# Nanobody design against a Cellulomonas YCII-related domain-containing protein

Target sequence: MTRVRYVVLYESGPDVLELAPVHMAAHVTHYEGFAARGLLSAIGTFEQPEVNGSMCVLTTRAAAEAFAATDPFVVHGVVRAYRVHAWSDVLA

Starting nanobody (VHH): QVQLQESGGGLVQPGGSLRLSCIASGRTSGILVTGWFRQVPGKERTFVSGIIVAADLIYYVNSVKGRFTISRDRAKNTVYLQMNSLKPEDTAVYYCAASFRGEGDYYWGQGTQVTVSS

Predicted structure:
């Protein structure tokens, strides 16, 4: 059985280590809001996130695009770019 | 309507230790992110250490890793910063910060001075 998920891949900005803590309160508020509505199913960082970035998993493409576009981390340049991919979860 | 009160600052020699405390009163439930920032006169306030409460995720600025330890006593609504192996560059006013569910801004304490000097 396959379930489609919508993966947001974040590319860290050049100042991520300095800026992320400044905007962390707003960012956590943002993603908890999406999680409470059942729209965000996973969020986390890769190892060495200043190089490898981070990933968020959302239930619809619309939610993924809205999540990234309004994320304080994107708005304030903690993340310099994001991509949204439909991802077929073959173990779901 | 939250009050954050820092204590434990002071004058210490290089290599010494201090323990900062921050007691939250008034509104004490729903804390989302809490931690410590510091400010040197004429410079912007910079991050030291924090806790994302729901995730129980602790993080530090690189310059203090291995020397500073953040912890929290939920029953006393207190966050601590144990500062070991202090260096002159740790001299600053240390501010406690907290944010609450549904809010994107930090609340701040009044600050406590830490001075590392021979």
């Amino acid at each position: 059985m396959t379930r489609v998920r919508y993966v947001v891949l974040y590319e860290s900005g050049p100042d991520v280590l300095e800026l992320a803590p400044v905007h962390m309160a707003a960012h956590v508020t943002h993603y908890e809001g999406f999680a409470a509505r059942g729209l965000l199913s996973a969020i986390g960082t890769f190892e060495q996130p200043e190089v490898n970035g981070s990933m968020c998993v959302l239930t619809t493409r619309a939610a993924a695009e809205a999540f990234a576009a309004t994320d304080p981390f994107v708005v304030h340049g903690v993340v310099r770019a994001y991509r949204v991919h439909a991802w077929s979860d073959v173990l779901a | 309507q939250v009050q954050l009160q820092e204590s434990g600052g002071g004058l210490v020699q290089p290599g010494g230790s201090l323990r900062l405390s921050c007691i939250a009163s008034g509104r004490t439930s729903g804390i989302l992110v809490t931690g410590w920032f510091r400010q040197v006169p004429g410079k912007e306030r910079t991050f030291v250490s924090g806790i994302i409460v729901a995730a129980d995720l602790i993080y530090y600025v690189n310059s203090v890793k291995g020397r500073f330890t953040i912890s929290r006593d939920r029953a006393k609504n207190t966050v601590y910063l144990q500062m070991n192996s202090l260096k002159p560059e740790d001299t600053a006013v240390y501010y406690c910060a907290a944010s609450f569910r549904g809010e994107g801004d930090y609340y701040w304490g009044q600050g406590t001075q830490v001075t590392v000097s021979s």

The site is a helical surface made of target L17, P21, V22, M24, A25, A26, V28, T29, Y31 and E32, much of it nonpolar. Numbering runs sequentially along each chain rather than following an antibody scheme.

All structures and binding effects here are computed estimates and would need confirming by experiment. Each variant is built on and compared with the reference, the best design so far. Mutations, always in the nanobody, carry forward only when their variant becomes the reference.

## Around target V28 and A26

The first variant is I52→Y/G104→K. I52 in CDR2 packs on target M24 and V28, and G104 in CDR3 makes a backbone-to-backbone hydrogen bond with target A26. Predicted affinity falls sharply. No reliable complex emerges, so the new contacts are unknown, but either larger side chain could crowd the helix.

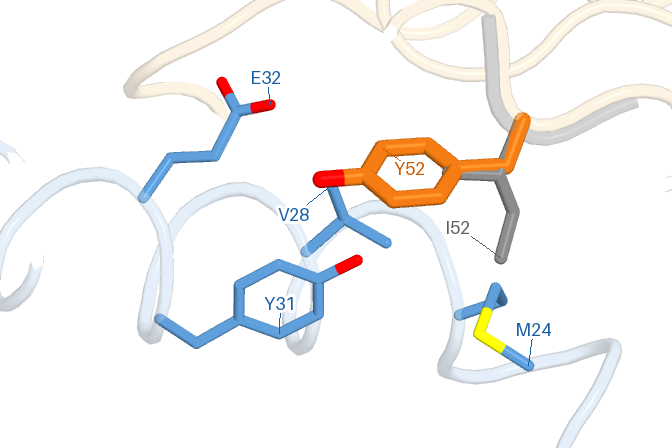
I52→Y overlaid on the reference pose near target M24 and V28, with the old side chain gray, the new one orange and the target blue. Dashes in these pictures mark polar contacts in a single prediction; the discussion ignores those that don't recur across predictions.

L32→F/G104→A changes the same glycine along with a CDR1 leucine that rests on target V28, T29 and E32. The calculation strongly disfavors the pair and finds no dependable pose. Even a methyl group may be awkward where the backbone comes so close to the target, though the phenyl ring could equally be responsible.

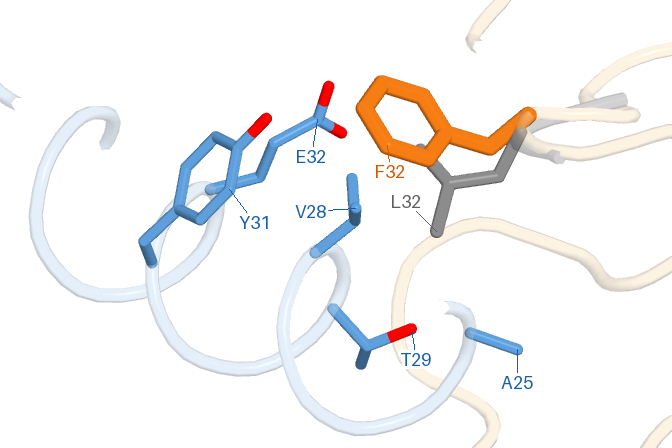
L32→F overlaid on the reference pose beside target V28, T29 and E32.

L32→V/I52→L alters both of those aliphatic residues, which share target V28. Computed binding goes up, and this variant becomes the reference. V32 packs only on V28, while L52 just grazes target M24, V28 and Y31. Framework F37 gains packing on target P21, and nanobody Y59 loses target M24. Lighter contact at the mutated positions may let the nanobody seat differently, but neither mutation can be credited alone.

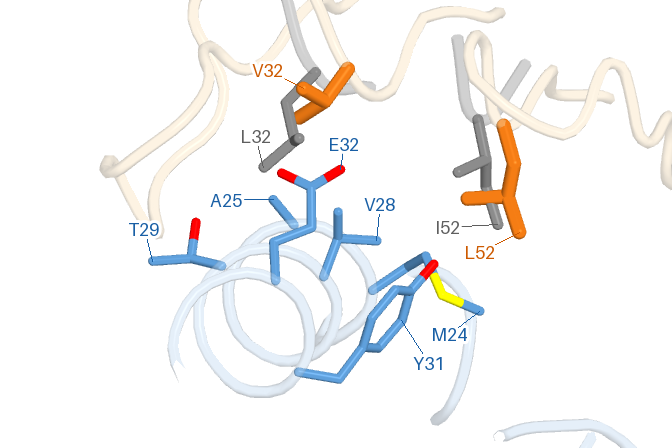
L32→V/I52→L near target M24, V28 and Y31.

## F100, Y106 and the flanking loops

V32→I/F100→Y adds a carbon to the valine on target V28 and a hydroxyl to a CDR3 ring that skims target T29. The result is a much poorer predicted binder, with no trustworthy pose. Such small additions may matter if space beside the helix is tight.

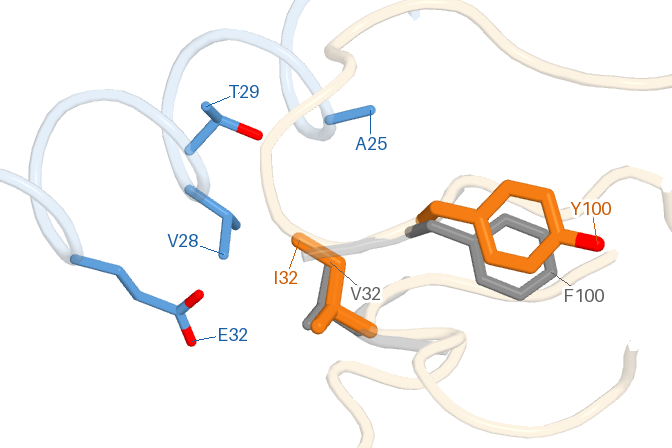
V32→I/F100→Y near target V28 and T29.

In F100→L/Y106→F, the light contact with target T29 changes together with Y106, which packs on target A25 and hydrogen-bonds to the backbone of target P21. Computed binding goes down steeply, and the complex cannot be placed with confidence. Phenylalanine lacks the hydroxyl needed for that bond, a plausible cause.

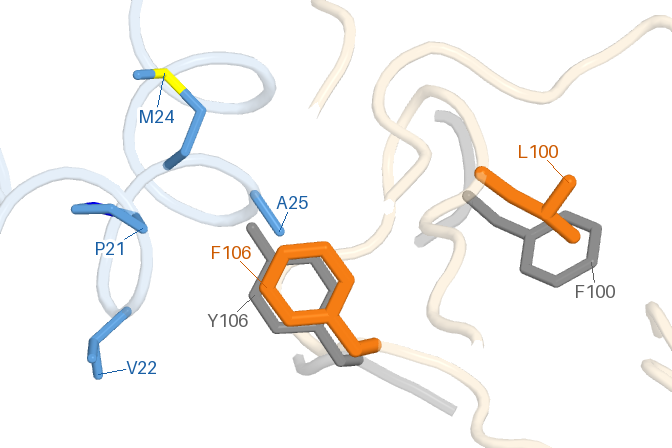
Y106→F/F100→L, with target P21, V22, M24 and A25.

L52→Y/Y106→F pairs the same hydroxyl removal with a ring in place of the leucine grazing target M24, V28 and Y31. This is computed to be very unfavorable, and no convincing pose appears. Each mutation has now accompanied two large predicted losses, so both are suspect.

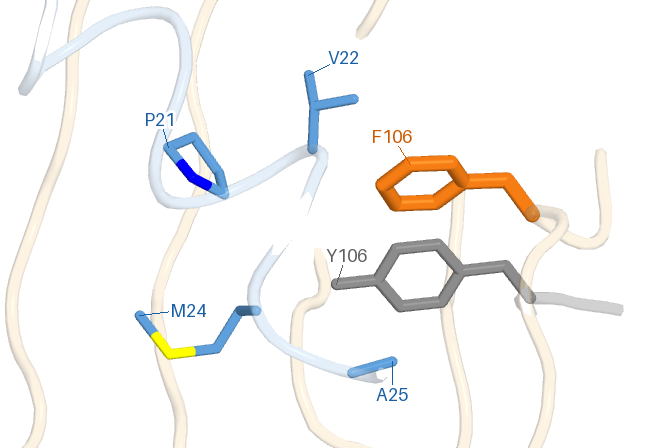
Y106→F beside target P21, V22 and A25.

## CDR3 along target A25, T29 and E32

S99→N/G102→R replaces a serine packed on target A25 and a glycine in slight contact with target T29. Predicted affinity falls a long way, leaving no credible complex. Asparagine may not fit against the alanine, or the loop may need glycine's flexibility.

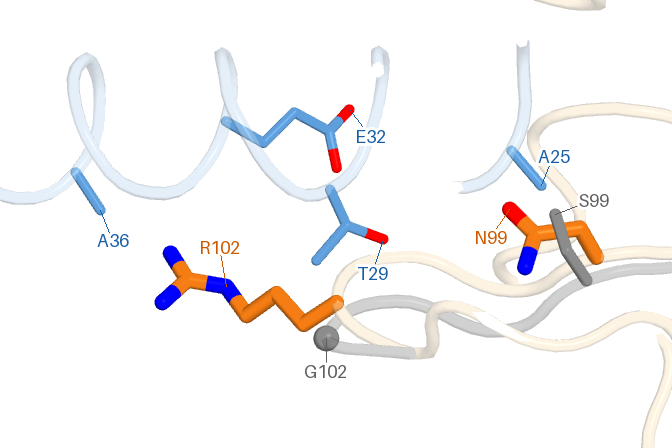
S99→N/G102→R near target A25, T29 and E32.

V33→I/S99→F enlarges the CDR1 valine lying on target M24 and V28, as well as the serine on target A25. The variant is heavily disfavored by the calculation, and its pose is uncertain. Extra hydrophobic surface probably helps little where the chains already sit close together.

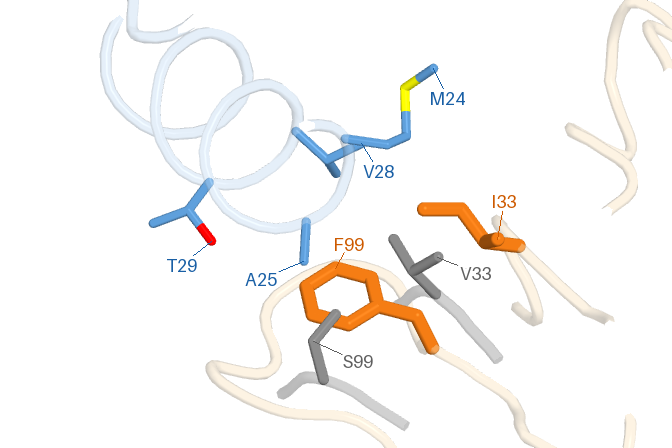
V33→I/S99→F against target M24, A25 and V28.

R101→Y/E103→Y swaps two charged residues for aromatics. R101 forms a salt bridge with target E32, and the backbone of E103 hydrogen-bonds to target T29. Computed binding goes far down, with no reliable pose to inspect. Tyrosine cannot supply the positive charge that pairs with E32, which may account for part of the loss.

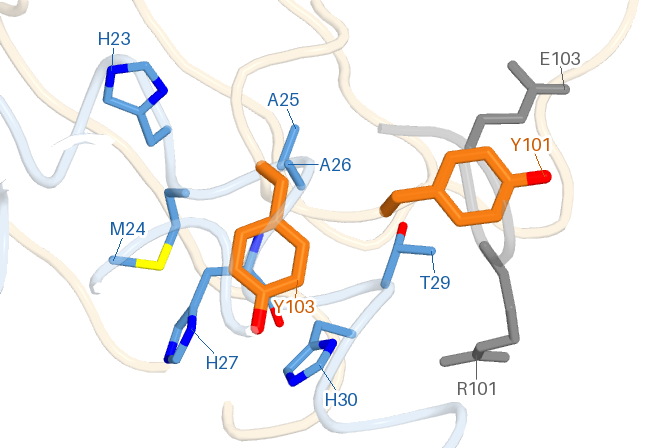
E103→Y/R101→Y overlaid on the reference pose near target A26, T29 and H30.

S99→N/E103→D again changes the serine on target A25, and shortens the glutamate whose backbone binds target T29. It is a far poorer predicted binder, without a dependable pose. Aspartate keeps the charge and could in principle keep a backbone bond, so suspicion leans toward asparagine, although it is never tested alone.

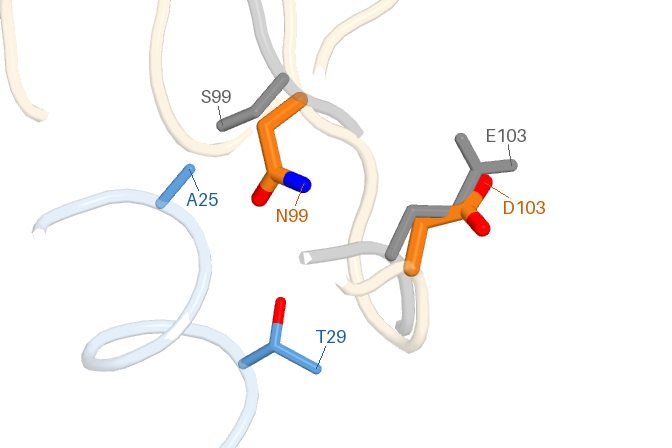
S99→N/E103→D beside target A25 and T29.

## Position 32 and the sides of CDR3

V32→A/F100→L trims the valine on target V28 and the phenylalanine brushing target T29. Predicted affinity rises, making this the new reference. A32 and L100 touch those same residues only lightly. The backbone of G102 gains a hydrogen bond to target T29, while G104 loses its bond to target A26. Less bulk may allow CDR3 to shift along the helix. Since F100→L is tolerated here, Y106→F looks the likelier problem in their earlier pairing.

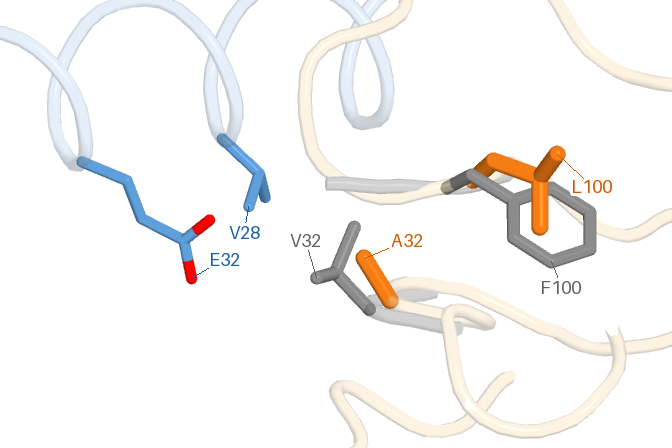
V32→A/F100→L, with target V28 and E32.

G104→Y/Y106→W puts larger side chains at two CDR3 positions. G104 now only skims target A25, A26 and T29, while Y106 packs on target V22 and A25 and bonds to the P21 backbone. The calculation disfavors the change by a wide margin. Y104 packs on target A26 and T29, and W106 stays on A25 but bonds to the V22 backbone instead. Meanwhile V33 loses target M24, and G102 loses its bond to T29. The rings seem to make their contacts at the expense of existing ones.

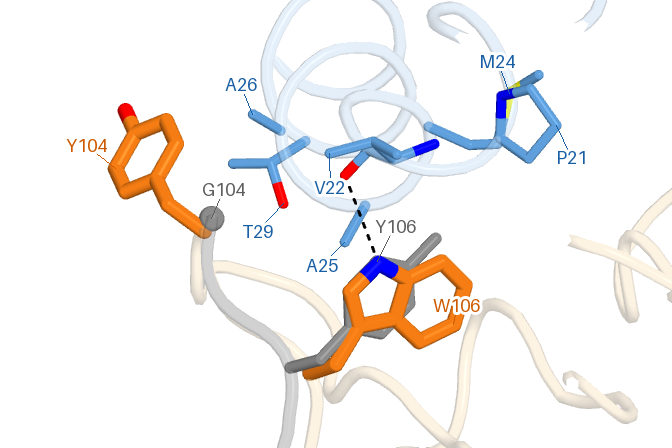
Y106→W/G104→Y along target P21, V22, A25, A26 and T29.

D105→K/Y106→D reverses a charge at the edge of target A25 and replaces the tyrosine contacting target P21, V22 and A25. The pair is computed to be highly unfavorable and yields no convincing complex. A short carboxylate is probably a poor match for this nonpolar patch and cannot donate a hydrogen bond to a backbone carbonyl.

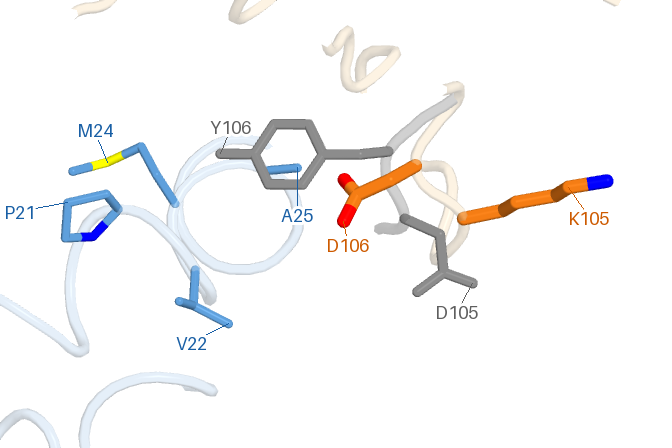
Y106→D/D105→K overlaid on the reference pose near target P21, V22 and A25.

## V33 and the CDR3 side chains

V33→L/R101→K makes two conservative changes, to the valine on target M24 and V28 and to the arginine that packs and pairs with target E32. Predicted affinity falls markedly. L33 contacts target M24 and A25 but leaves V28, and L52 loses M24. K101 still packs on E32, without the salt bridge. Shape and reach appear to matter even when hydrophobicity and charge are preserved.

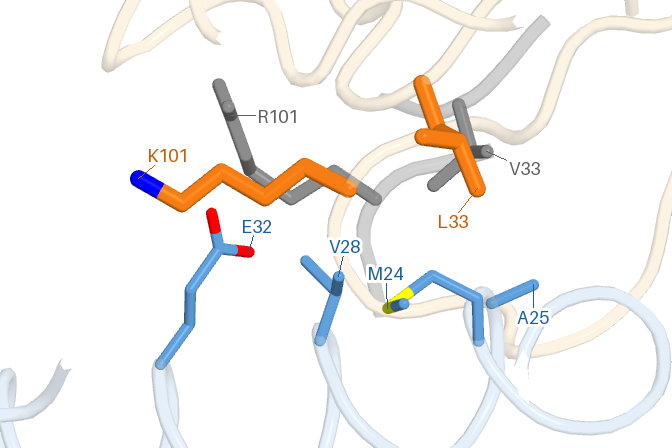
V33→L/R101→K near target M24, A25, V28 and E32.

V33→M/Y106→F lengthens the residue on target M24 and V28 and removes the hydroxyl bonded to the target P21 backbone. Computed binding goes down sharply, and no pose is well supported. This fits the earlier predicted losses with phenylalanine at 106 and with larger residues at 33, without separating the two.

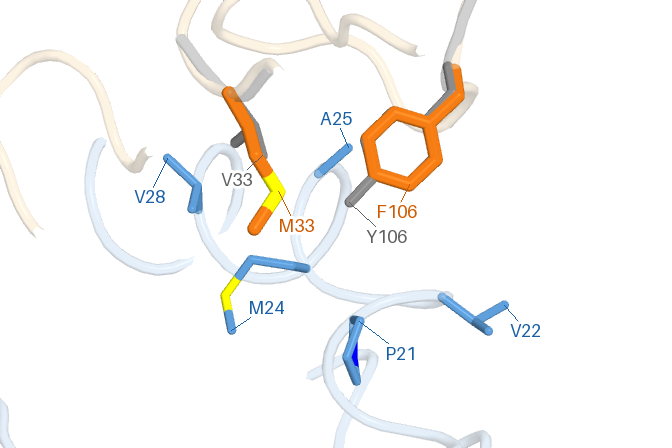
Y106→F/V33→M overlaid on the reference pose near target P21, M24, A25 and V28.

V33→L/Y106→T changes the same two positions, which between them cover target P21, V22, M24, A25 and V28. The variant is a poorer predicted binder, and it docks elsewhere. L33 packs on target A62 and A63, while T106 packs on A62 and bonds to the backbone of target R61 and A62. The smaller loss describes a different pose, so it does not show that the original site accepts threonine.

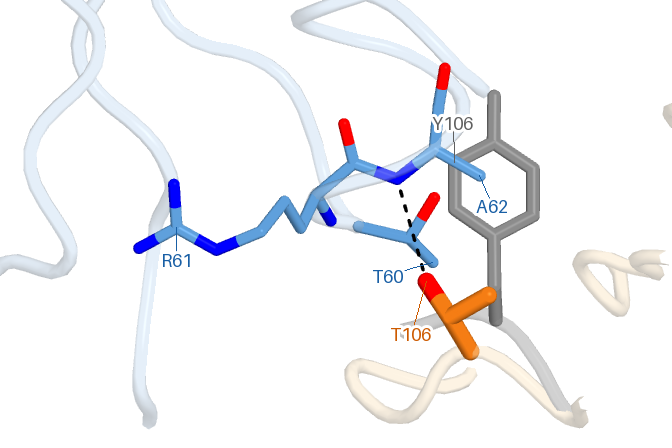
Y106→T near target T60, R61 and A62, with the reference nanobody overlaid on the new pose.

## CDR2 beside target M24

L52→W/A54→Y introduces two aromatics into CDR2, where L52 now packs on target M24 and A54 lightly touches target E32. The calculation strongly disfavors it and gives no reliable complex. As with tyrosine at 52, the rings may need more room than the helix offers.

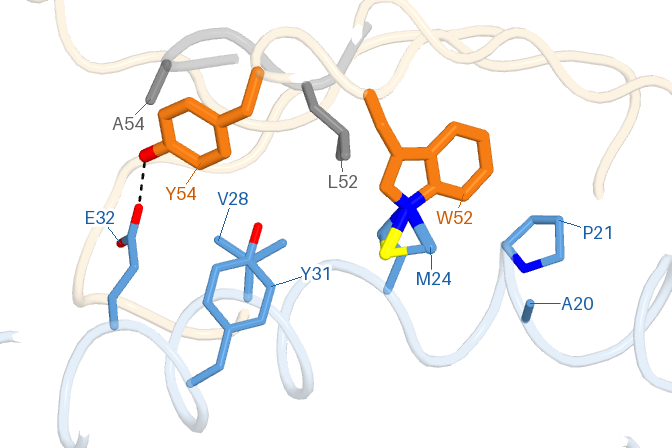
L52→W/A54→Y near target M24, V28, Y31 and E32.

L52→W/S99→I replaces the leucine on target M24 and the serine on target A25. Predicted affinity falls steeply, and the pose is again uncertain. Crowding is plausible at either position, as every aromatic at 52 and every enlargement at 99 accompanies a large predicted loss.

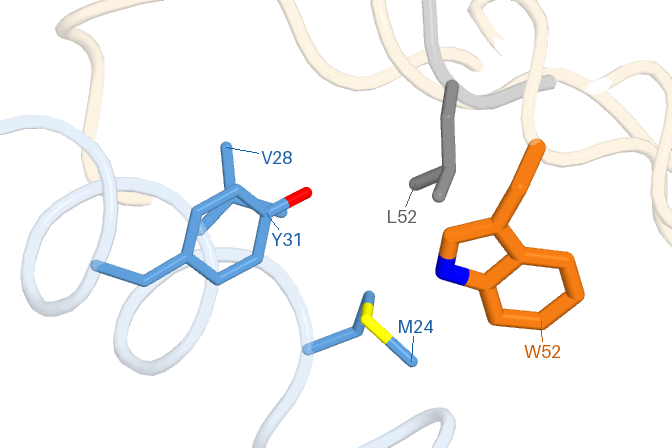
L52→W beside target M24, V28 and Y31.

## What the target favors

The best design carries L32→A/I52→L/F100→L relative to the start. It is a far better predicted binder, with a confidently modelled interface.

Final sequence: QVQLQESGGGLVQPGGSLRLSCIASGRTSGIAVTGWFRQVPGKERTFVSGILVAADLIYYVNSVKGRFTISRDRAKNTVYLQMNSLKPEDTAVYYCAASLRGEGDYYWGQGTQVTVSS

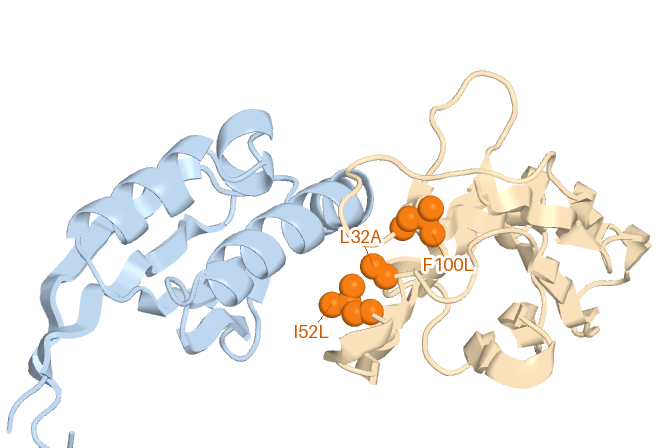
The whole final complex, with the target pale blue, the nanobody pale orange and side chains that differ from the start as orange spheres.

The predictions favor compact side chains against the middle of the helix: valine at nanobody position 33 on target M24 and V28, leucine at 52 on M24, and serine at 99 on target A25. Alanine at 32 and leucine at 100 suit the margins, where little direct contact seems necessary.

At one end of the site, framework F37 and F47 pack on target P21, while Y106 combines a ring on target V22 and A25 with a hydrogen bond to the P21 backbone. At the other, R101 supplies the salt bridge to target E32. Between them, the backbones of G102 and E103 bond to target T29, and glycine remains the preferred residue at 102 and 104.

The calculations argue against aromatics at 32 or 52, added bulk at 33, 99 or 104, and replacing R101 or Y106, even with close relatives. Because all mutations come in pairs, these single-position preferences are inferences.